Biochemist: This site on the bacterial cytochrome c biogenesis protein CcdA mixes acidic side chains with aromatic rings, aliphatic patches and exposed backbone. How does an antibody cover the greasy parts while making up for the water it strips from the polar ones?

The target sequence is: MSKIIVIFVTASSLDEARKIGQTLVEEGLVACCNIVQMVESIFKWQGKLNIEREVLMIFKTREEKFDTVEKRIKQLHSYEVPEIIAIPITQGSKSYLDWVVNQVTA

The starting antibody Fv is: VH: EVQLVQSGAEVKKPGASVKVSCKASGYTSTGFYIHWVRQAPGQGLEWIGGIQAFTGTAYYRRKFQGRVTMTADTSTSTVYMELSSLRSEDTAVYYCARVREPFRPSYRYFDYWGQGTLVTVSS VL: DVQVTQSPSSLSASVGDRVTITCRSSQSLTDIYGNNYLSWYLHKPGKAPQLLIYDTSNRASGVPDRFSGSGSGTDFTLTISSLQPEDFATYYCLQTLENLATFGQGTKVEIK

Structure prediction before any mutation:
């Protein structure tokens, strides 16, 4: 019955991503965290093109947890304005999605 | 408004250790970075190392490797720098400084500084 | 360790003069994306250092237009186009490559 989302978060380093991921899983705010150890981020900032190496975190959790997860990540993250965005899971294997629900605290 | 407030002046004997604190206020996050820089009398600025408070990950200048330890207490938003086996040449003003990361880590520079802590090592 | 060397070590100048300070690194401070890991600081006795220029050429908030920075690779320049009385100080470049940092030895700008 609960809708499940994927939350994408970028971080400045693998150590930061590991610590944030561990913290959110241990606190029951997310079921898991996948870490992509390197992505290239291309963006404009203050009128300049920037290309940076970052780490991508992929969380799975209940939709209703987004605000709590966002608040917690903002407390832990090195960036003043961290990238925290979500998409809904429209289809997934039942056994996996049931596991996700069971890992996230009410 | 971000502020960095350091502990008071210290007088130490050679061979002792000193632990200087840097309390960050105006933050709502524990993810901040603090760097330590010193200036001995008649000398230029010297970078010692830096730490991210949340992760506890620290980087030290090779010269200080083995004598310096940086730690953080996230519950009080305070970072510490401990320098051991003190020598007279360690007499200096020690500064903590903030690394600003408004959006991405490409902006690694020190835009906020503590008031400085005089450490005097004398026999 | 990355070493950075400033030139000159000191200089004497008058109000209104154009001042140029150079910083040379033992290895390139430019990454594969063209980012430059060099900043400039001003330091007066009894005060904390003050950020002037970050990312080689960007003025920090409140820094007057007379300060400019340029360079890439191993060679970087701070220019003060018209020296003012408050600009007599010691200037430092700082490299921040790979989570480490090194200051140049400093350039003292004195009244002639």
């Amino acid at each position: 019955m609960s809708k499940i989302i994927v939350i994408f978060v970028t971080a400045s380093s693998l150590d930061e991503a590991r610590k944030i991921g561990q913290t959110l899983v241990e606190e029951g705010l997310v079921a898991c965290c996948n870490i992509v150890q390197m992505v290239e981020s291309i963006f404009k900032w203050q009128g300049k093109l920037n290309i940076e190496r970052e780490v991508l975190m992929i969380f799975k959790t209940r939709e209703e947890k987004f605000d709590t997860v966002e608040k917690r990540i903002k407390q832990l993250h090195s960036y003043e304005v961290p990238e925290i965005i979500a998409i809904p899971i429209t289809q997934g294997s039942k056994s996996y999605l049931d596991w996700v629900v069971n890992q996230v605290t009410a | 408004e971000v502020q960095l407030v350091q502990s008071g002046a210290e007088v130490k004997k050679p061979g002792a250790s000193v632990k200087v604190s840097c309390k960050a206020s105006g933050y709502t996050s524990t993810g901040f970075y603090i760097h330590w820089v010193r200036q001995a009398p008649g000398q230029g600025l010297e970078w010692i190392g830096g730490i991210q408070a949340f992760t506890g990950t620290a980087y030290y200048r090779r010269k200080f490797q083995g004598r310096v330890t940086m730690t953080a207490d996230t519950s009080t938003s305070t970072v510490y720098m401990e320098l051991s086996s003190l020598r007279s040449e360690d007499t200096a003003v020690y500064y903590c400084a903030r690394v600003r990361e408004p959006f991405r880590p490409s902006y690694r520079y020190f835009d906020y500084w503590g008031q400085g802590t005089l450490v005097t090592v004398s026999s | 360790d990355v070493q950075v060397t400033q030139s000159p070590s000191s200089l004497s100048a008058s109000v209104g003069d154009r001042v140029t300070i150079t910083c040379r690194s033992s290895q390139s401070l430019t990454d594969i994306y063209g980012n430059n890991y060099l900043s400039w600081y001003l330091h007066k006795p009894g005060k904390a250092p003050q950020l002037l220029i970050y990312d080689t050429s960007n003025r920090a908030s409140g820094v007057p237009d007379r300060f400019s920075g340029s360079g890439s690779g191993t060679d970087f320049t701070l220019t003060i186009s018209s020296l003012q009385p408050e600009d007599f100080a010691t200037y430092y470049c700082l490299q921040t490559l790979e989570n480490l940092a090194t200051f140049g030895q400093g350039t003292k700008v004195e009244i002639k």

Structural biologist: We can compare variants one swap at a time. All the structures and binding effects here are computed estimates, which only experiments could confirm. H: and L: mark the antibody's heavy and light chains, and target residues have no prefix. Numbering runs sequentially along each chain and follows no antibody scheme.

Biochemist: What does L:Y33F do in CDR-L1?

Structural biologist: The tyrosine lies against E40, I51 and R53, and hydrogen-bonds to E40 and R53. The swap scores below the starting design. The model cannot place this variant reliably, so its contacts are unknown, but phenylalanine lacks only the hydroxyl, which suggests that those hydrogen bonds matter.

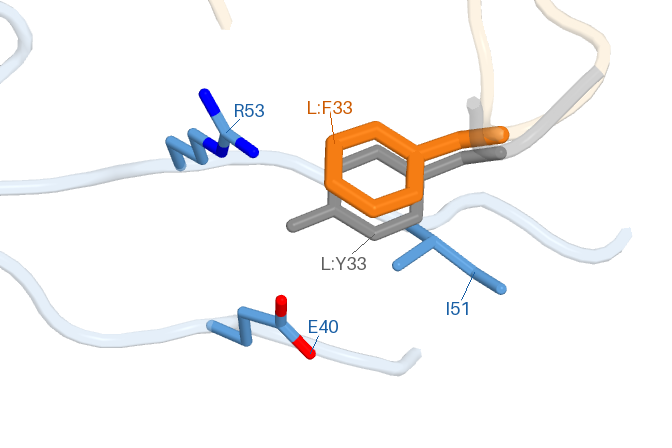
L:Y33F beside E40, I51 and R53, with the old side chain gray, the new one orange and target residues blue. In every panel, a dashed line is a polar contact in that particular model; some don't hold up in repeat predictions, and the text doesn't count them.

Biochemist: And the heavy chain's tyrosine, with H:Y33H?

Structural biologist: That CDR-H1 ring rests on S78. The design scores about level with the start, so tyrosine stays. Histidine only grazes S78, hinting that close packing there contributes little.

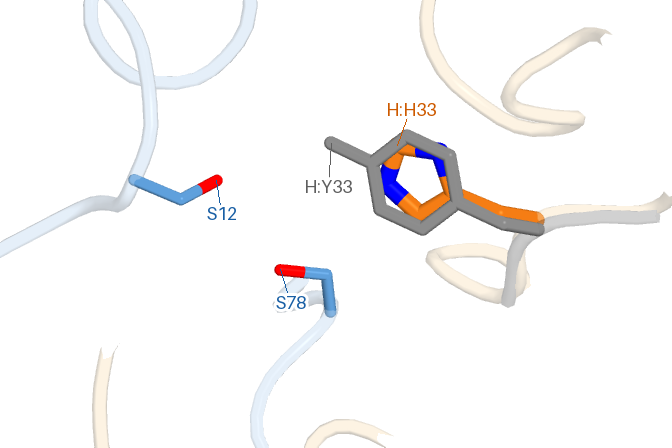
H:Y33H with target residues S12 and S78.

Biochemist: What about H:T30I in the same loop?

Structural biologist: The threonine hydrogen-bonds to the backbone of Q75 through both its own backbone and its hydroxyl. Isoleucine is superior by the score, and this becomes the best design so far. It keeps the backbone pairing and packs against L76, while H:F54 gains a backbone hydrogen bond with K19. Covering the leucine is probably worth more than the hydroxyl's bond.

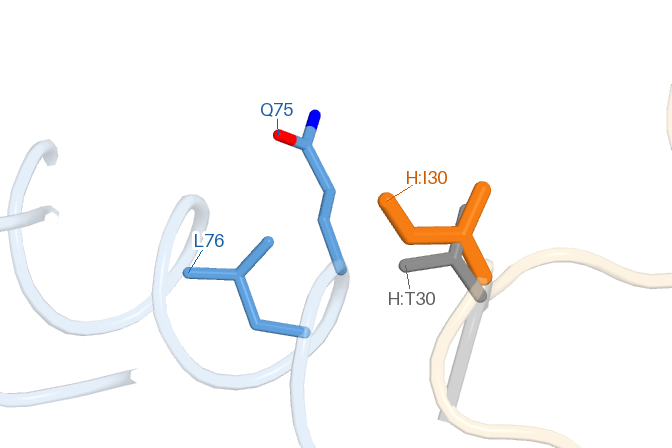
H:T30I with target residues Q75 and L76.

Biochemist: With that isoleucine in place, how does H:R108Y fare?

Structural biologist: This CDR-H3 arginine has no persistent contact with the target. The calculation disfavors the swap, and it is dropped. Tyrosine finds no lasting partner either, so the contacts don't explain the result. Losing a positive charge near an acidic surface is one possibility.

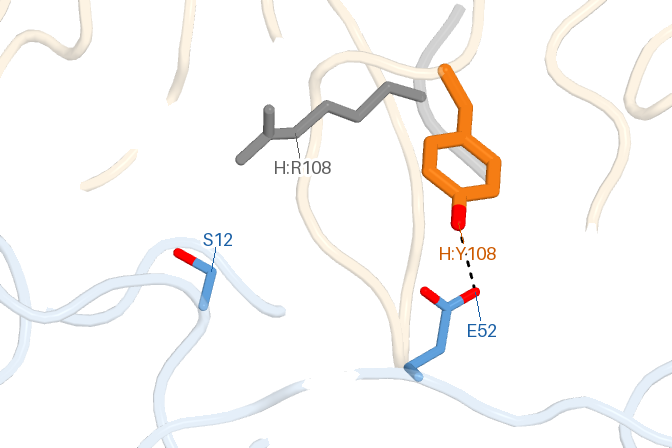
H:R108Y with target residues S12 and E52.

Biochemist: H:T55V trades a hydroxyl for a methyl in CDR-H2. Does that register?

Structural biologist: The threonine just brushes D15, E16 and K19 on a target helix. The score is essentially unchanged, and threonine is retained. Valine sits more closely against D15 and E16, and H:S106 settles against E52, but nonpolar contact with charged residues may offer little.

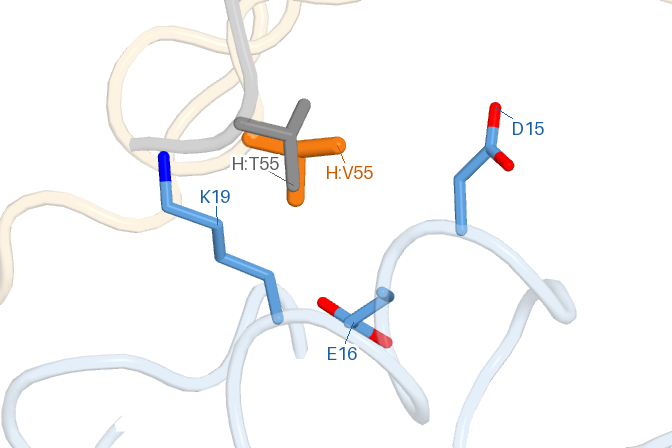
H:T55V with target residues D15, E16 and K19.

Biochemist: What happens with a charge reversal in CDR-H3, H:E101K?

Structural biologist: The glutamate hydrogen-bonds to S78, leans on Y79 and pairs backbone to backbone with E80. Lysine is expected to enhance affinity, and it joins H:T30I in the best design so far. It lies along S78 and Y79 with the backbone pairing intact. Elsewhere, H:R104 gains a hydrogen bond to S41 and H:P105 loses its packing with S12. No new salt bridge appears, so the likely benefit is relief of repulsion near E80.

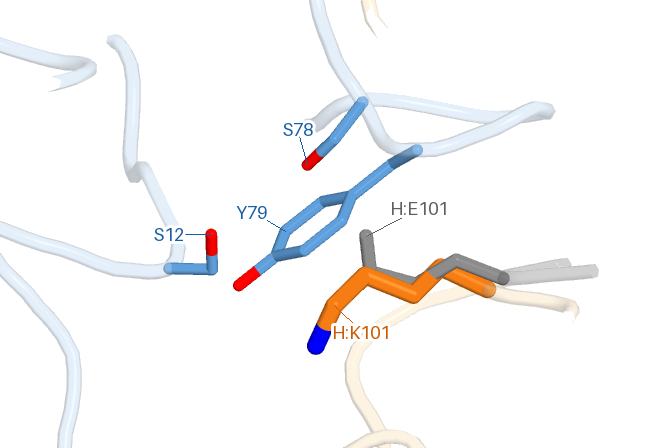
H:E101K with target residues S12, S78 and Y79.

Biochemist: Further along that loop, what about H:R104L?

Structural biologist: The arginine forms salt bridges with E54 and E83, hydrogen-bonds to S41, and packs against F43, E54 and Y79. Leucine is inferior by the score. Only the F43 contact survives, so a purely hydrophobic side chain seems a poor match for this partly acidic patch.

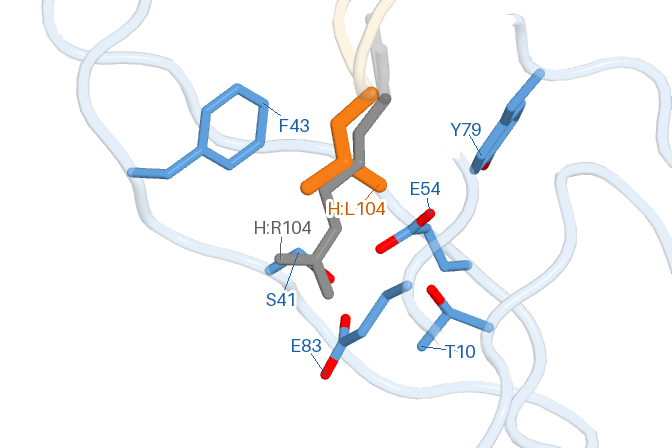
H:R104L with target residues T10, S41, F43, E54, Y79 and E83.

Biochemist: Does the framework swap L:Y54S make a difference?

Structural biologist: The tyrosine makes only glancing contact with Q46. This design scores below the best so far. Serine has no stable target contact, although H:T55 now meets K19 and H:Y107 packs against and hydrogen-bonds to W45. Those changes don't account for the decline. The ring may help support the neighboring loops.

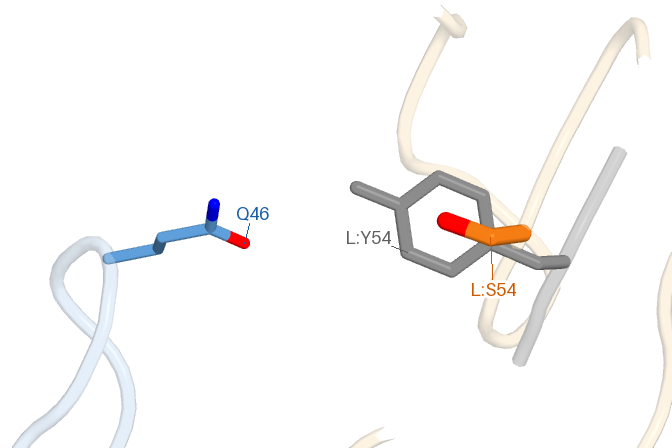
L:Y54S with target residue Q46.

Biochemist: How about adding a positive charge with H:S106R?

Structural biologist: The serine has both side-chain and backbone hydrogen bonds with E52. The calculation has no real preference, so serine remains. Arginine forms a salt bridge with E52, hydrogen-bonds to N50 and packs against both. Hydrogen bonds also appear from H:R104 to T10 and from H:Y107 to W45. The cost of desolvating and ordering a long side chain may cancel those gains.

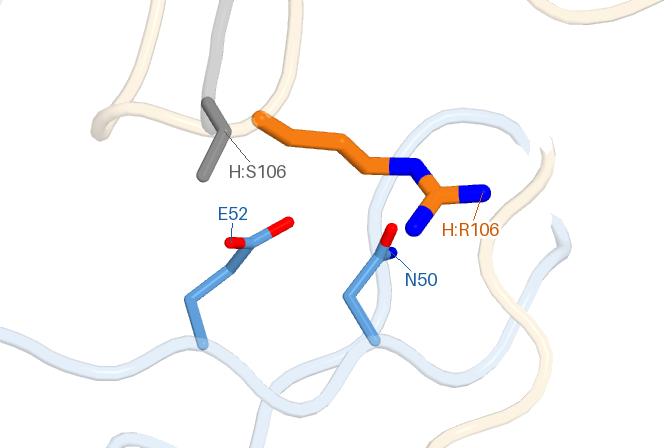
H:S106R with target residues N50 and E52.

Biochemist: Back in CDR-H1, what does H:I30N do?

Structural biologist: The isoleucine covers L76 and pairs its backbone with that of Q75. Asparagine scores far below it. The backbone bond persists, but the L76 packing goes, as do the H:F54 bond to K19 and the H:T55 contact with E16. Since isoleucine outscores both threonine and asparagine, this position appears to reward a hydrophobic side chain, which may also help seat CDR-H2. A new hydrogen bond from L:N58 to K48 evidently doesn't compensate.

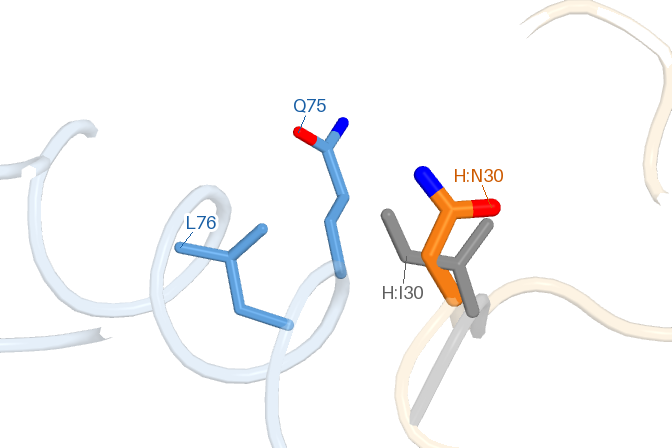
H:I30N with target residues Q75 and L76.

Biochemist: H:P105G takes a ring out of CDR-H3. What follows?

Structural biologist: In the best design so far, that proline sits against F43 and W45. Glycine is favored by the calculation and is carried forward with H:T30I/H:E101K. It only skims F43, E52 and Y79, while H:Y107 gains a hydrogen bond to W45. That bond also appears in designs that don't improve, so it is an incomplete explanation. Perhaps a freer backbone lets the loop settle with less strain.

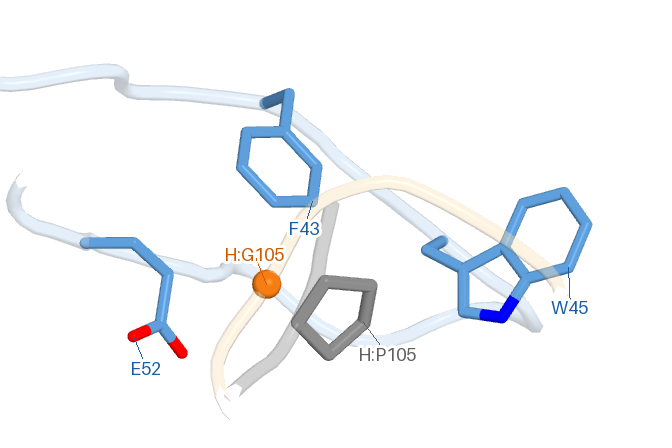
H:P105G with target residues F43, W45 and E52.

Biochemist: And going from aromatic to aliphatic with H:F103L?

Structural biologist: The phenylalanine nestles against F43, W45 and V81. Leucine is expected to reduce affinity, so it isn't kept. It touches the same residues, while H:T55 loses its packing with D15 and hydrogen bonds form from H:R104 to T10 and from L:Y54 to Q46. A broad, flat ring probably fits the target's aromatic patch better than a smaller, branched chain.

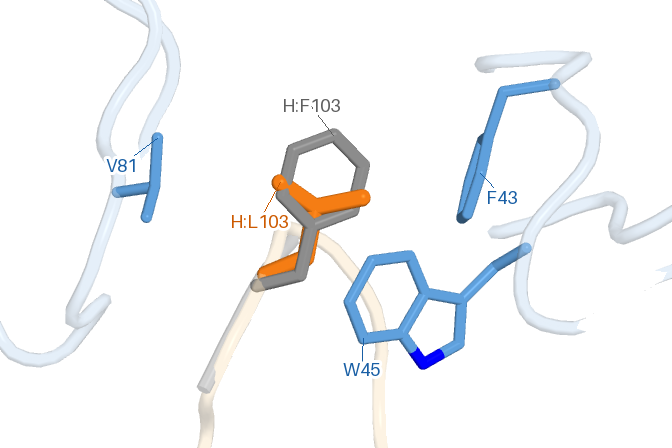
H:F103L with target residues F43, W45 and V81.

Biochemist: What about the proline beside it, with H:P102G?

Structural biologist: That proline is in light contact with E80 and V81. The swap is strongly disfavored by the calculation. No dependable bound arrangement emerges, so I can't describe new contacts. The proline may hold the loop in shape between the H:K101 backbone bond and the H:F103 ring.

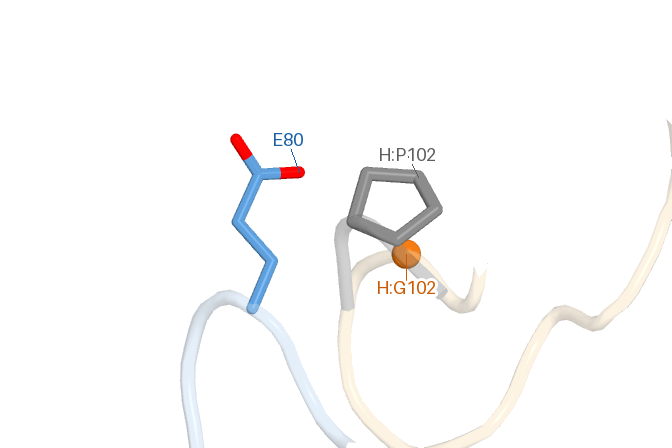
H:P102G with target residue E80.

Biochemist: How does H:T55I compare in CDR-H2?

Structural biologist: Here the threonine rests against D15 and E16. The isoleucine design is inferior by the score. It keeps that packing, but the hydrogen bonds from H:Q52 to E16 and from H:T57 to D15 disappear. Valine is tolerated, albeit in an earlier background, so I suspect that the extra bulk displaces these polar neighbors.

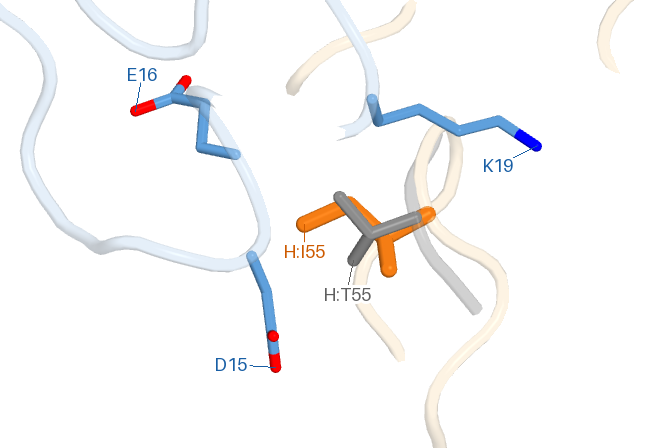
H:T55I with target residues D15, E16 and K19.

Biochemist: What does the calculation make of H:R104K?

Structural biologist: The arginine still bridges to E54 and E83, bonds to S41, and lies against F43, E54 and Y79. Lysine scores about the same, and arginine stays. The salt bridges and packing are preserved, though the S41 bond is lost, along with those from H:Q52 to E16 and from H:Y107 to W45. A positive charge on a long chain seems to be the main requirement.

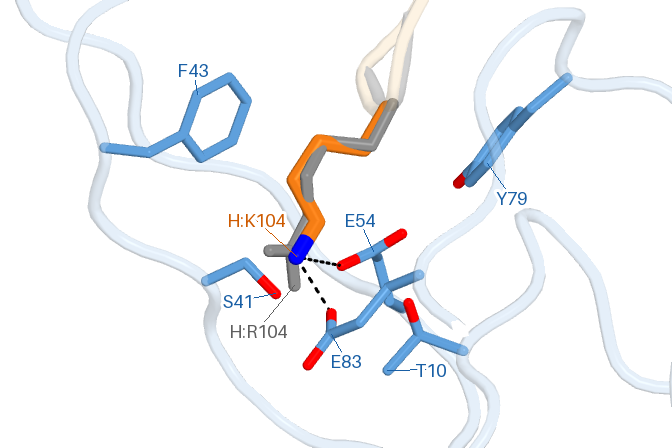
H:R104K with target residues T10, S41, F43, E54, Y79 and E83.

Biochemist: And a small polar residue there, H:R104S?

Structural biologist: It replaces the same arginine, with its reach across the aromatic rings to E54 and E83. This design scores far below the best so far. Serine touches F43 and hydrogen-bonds to E54, but the salt bridges vanish, as do the H:S106 backbone bond with E52 and the H:T55 packing with D15. Taken with leucine and lysine, this suggests that both charge and nonpolar length count, and serine supplies neither.

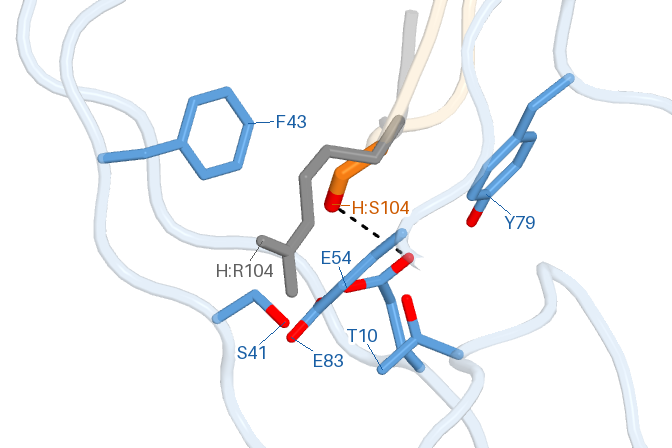
H:R104S with target residues T10, S41, F43, E54, Y79 and E83.

Biochemist: What happens when H:G31T adds a side chain to CDR-H1?

Structural biologist: The glycine lightly skirts Q75, L76, H77 and S78. Threonine is expected to reduce affinity greatly. It makes faint contact with H77 and S78, while H:S29 loses its hydrogen bonds to the backbone of Q75 and H77, and H:I30 loses its pairing with Q75. A salt bridge does appear between H:R108 and E52. Glycine probably permits a close approach or a backbone shape that a branched residue cannot.

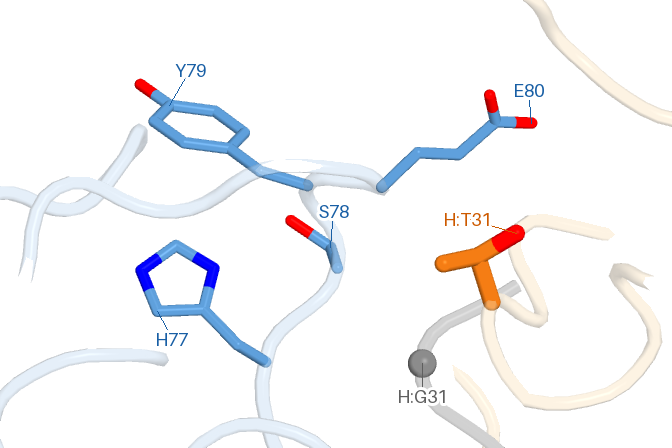
H:G31T, with the old binder laid onto the new pose, beside target residues H77, S78, Y79 and E80.

Biochemist: Which design comes out best overall?

Structural biologist: H:T30I/H:E101K/H:P105G scores far above the start, and its interface is predicted with confidence.

Its sequence is: VH: EVQLVQSGAEVKKPGASVKVSCKASGYTSIGFYIHWVRQAPGQGLEWIGGIQAFTGTAYYRRKFQGRVTMTADTSTSTVYMELSSLRSEDTAVYYCARVRKPFRGSYRYFDYWGQGTLVTVSS VL: DVQVTQSPSSLSASVGDRVTITCRSSQSLTDIYGNNYLSWYLHKPGKAPQLLIYDTSNRASGVPDRFSGSGSGTDFTLTISSLQPEDFATYYCLQTLENLATFGQGTKVEIK

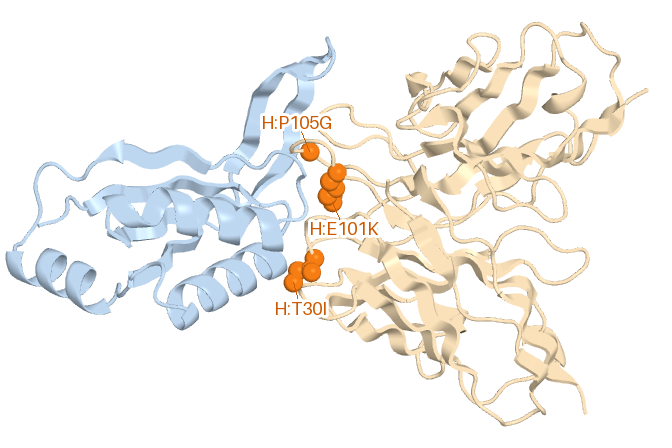
The whole final complex, with the target pale blue, the binder pale orange and the side chains that differ from the start as orange spheres.

Biochemist: So what does this target want from a binder?

Structural biologist: The predictions favor a CDR-H3 that serves both the acidic and the aromatic surface. That means a long cation, arginine or lysine, at H:104 for E54 and E83, and an aromatic ring at H:103 for F43, W45 and V81. Lysine is preferred to glutamate at H:101, near the salt bridge between H:R100 and E80. In CDR-H1, they favor a hydrophobic H:30 over L76, which H:F54 also covers, together with hydrogen bonds to the target's backbone. On the light chain, they favor tyrosine at L:33 for E40 and R53, and at L:54 for less obvious reasons.

Loop shape appears to matter too, with proline preferred at H:102 and glycine at H:31 and H:105. The calculations argue against a polar residue at H:30, an uncharged one at H:104, extra bulk at H:55 and trading H:R108 for tyrosine. Added contacts alone, as with H:T55V or H:S106R, bring no predicted gain in affinity, while residues that hardly touch the target can be among the costliest to replace.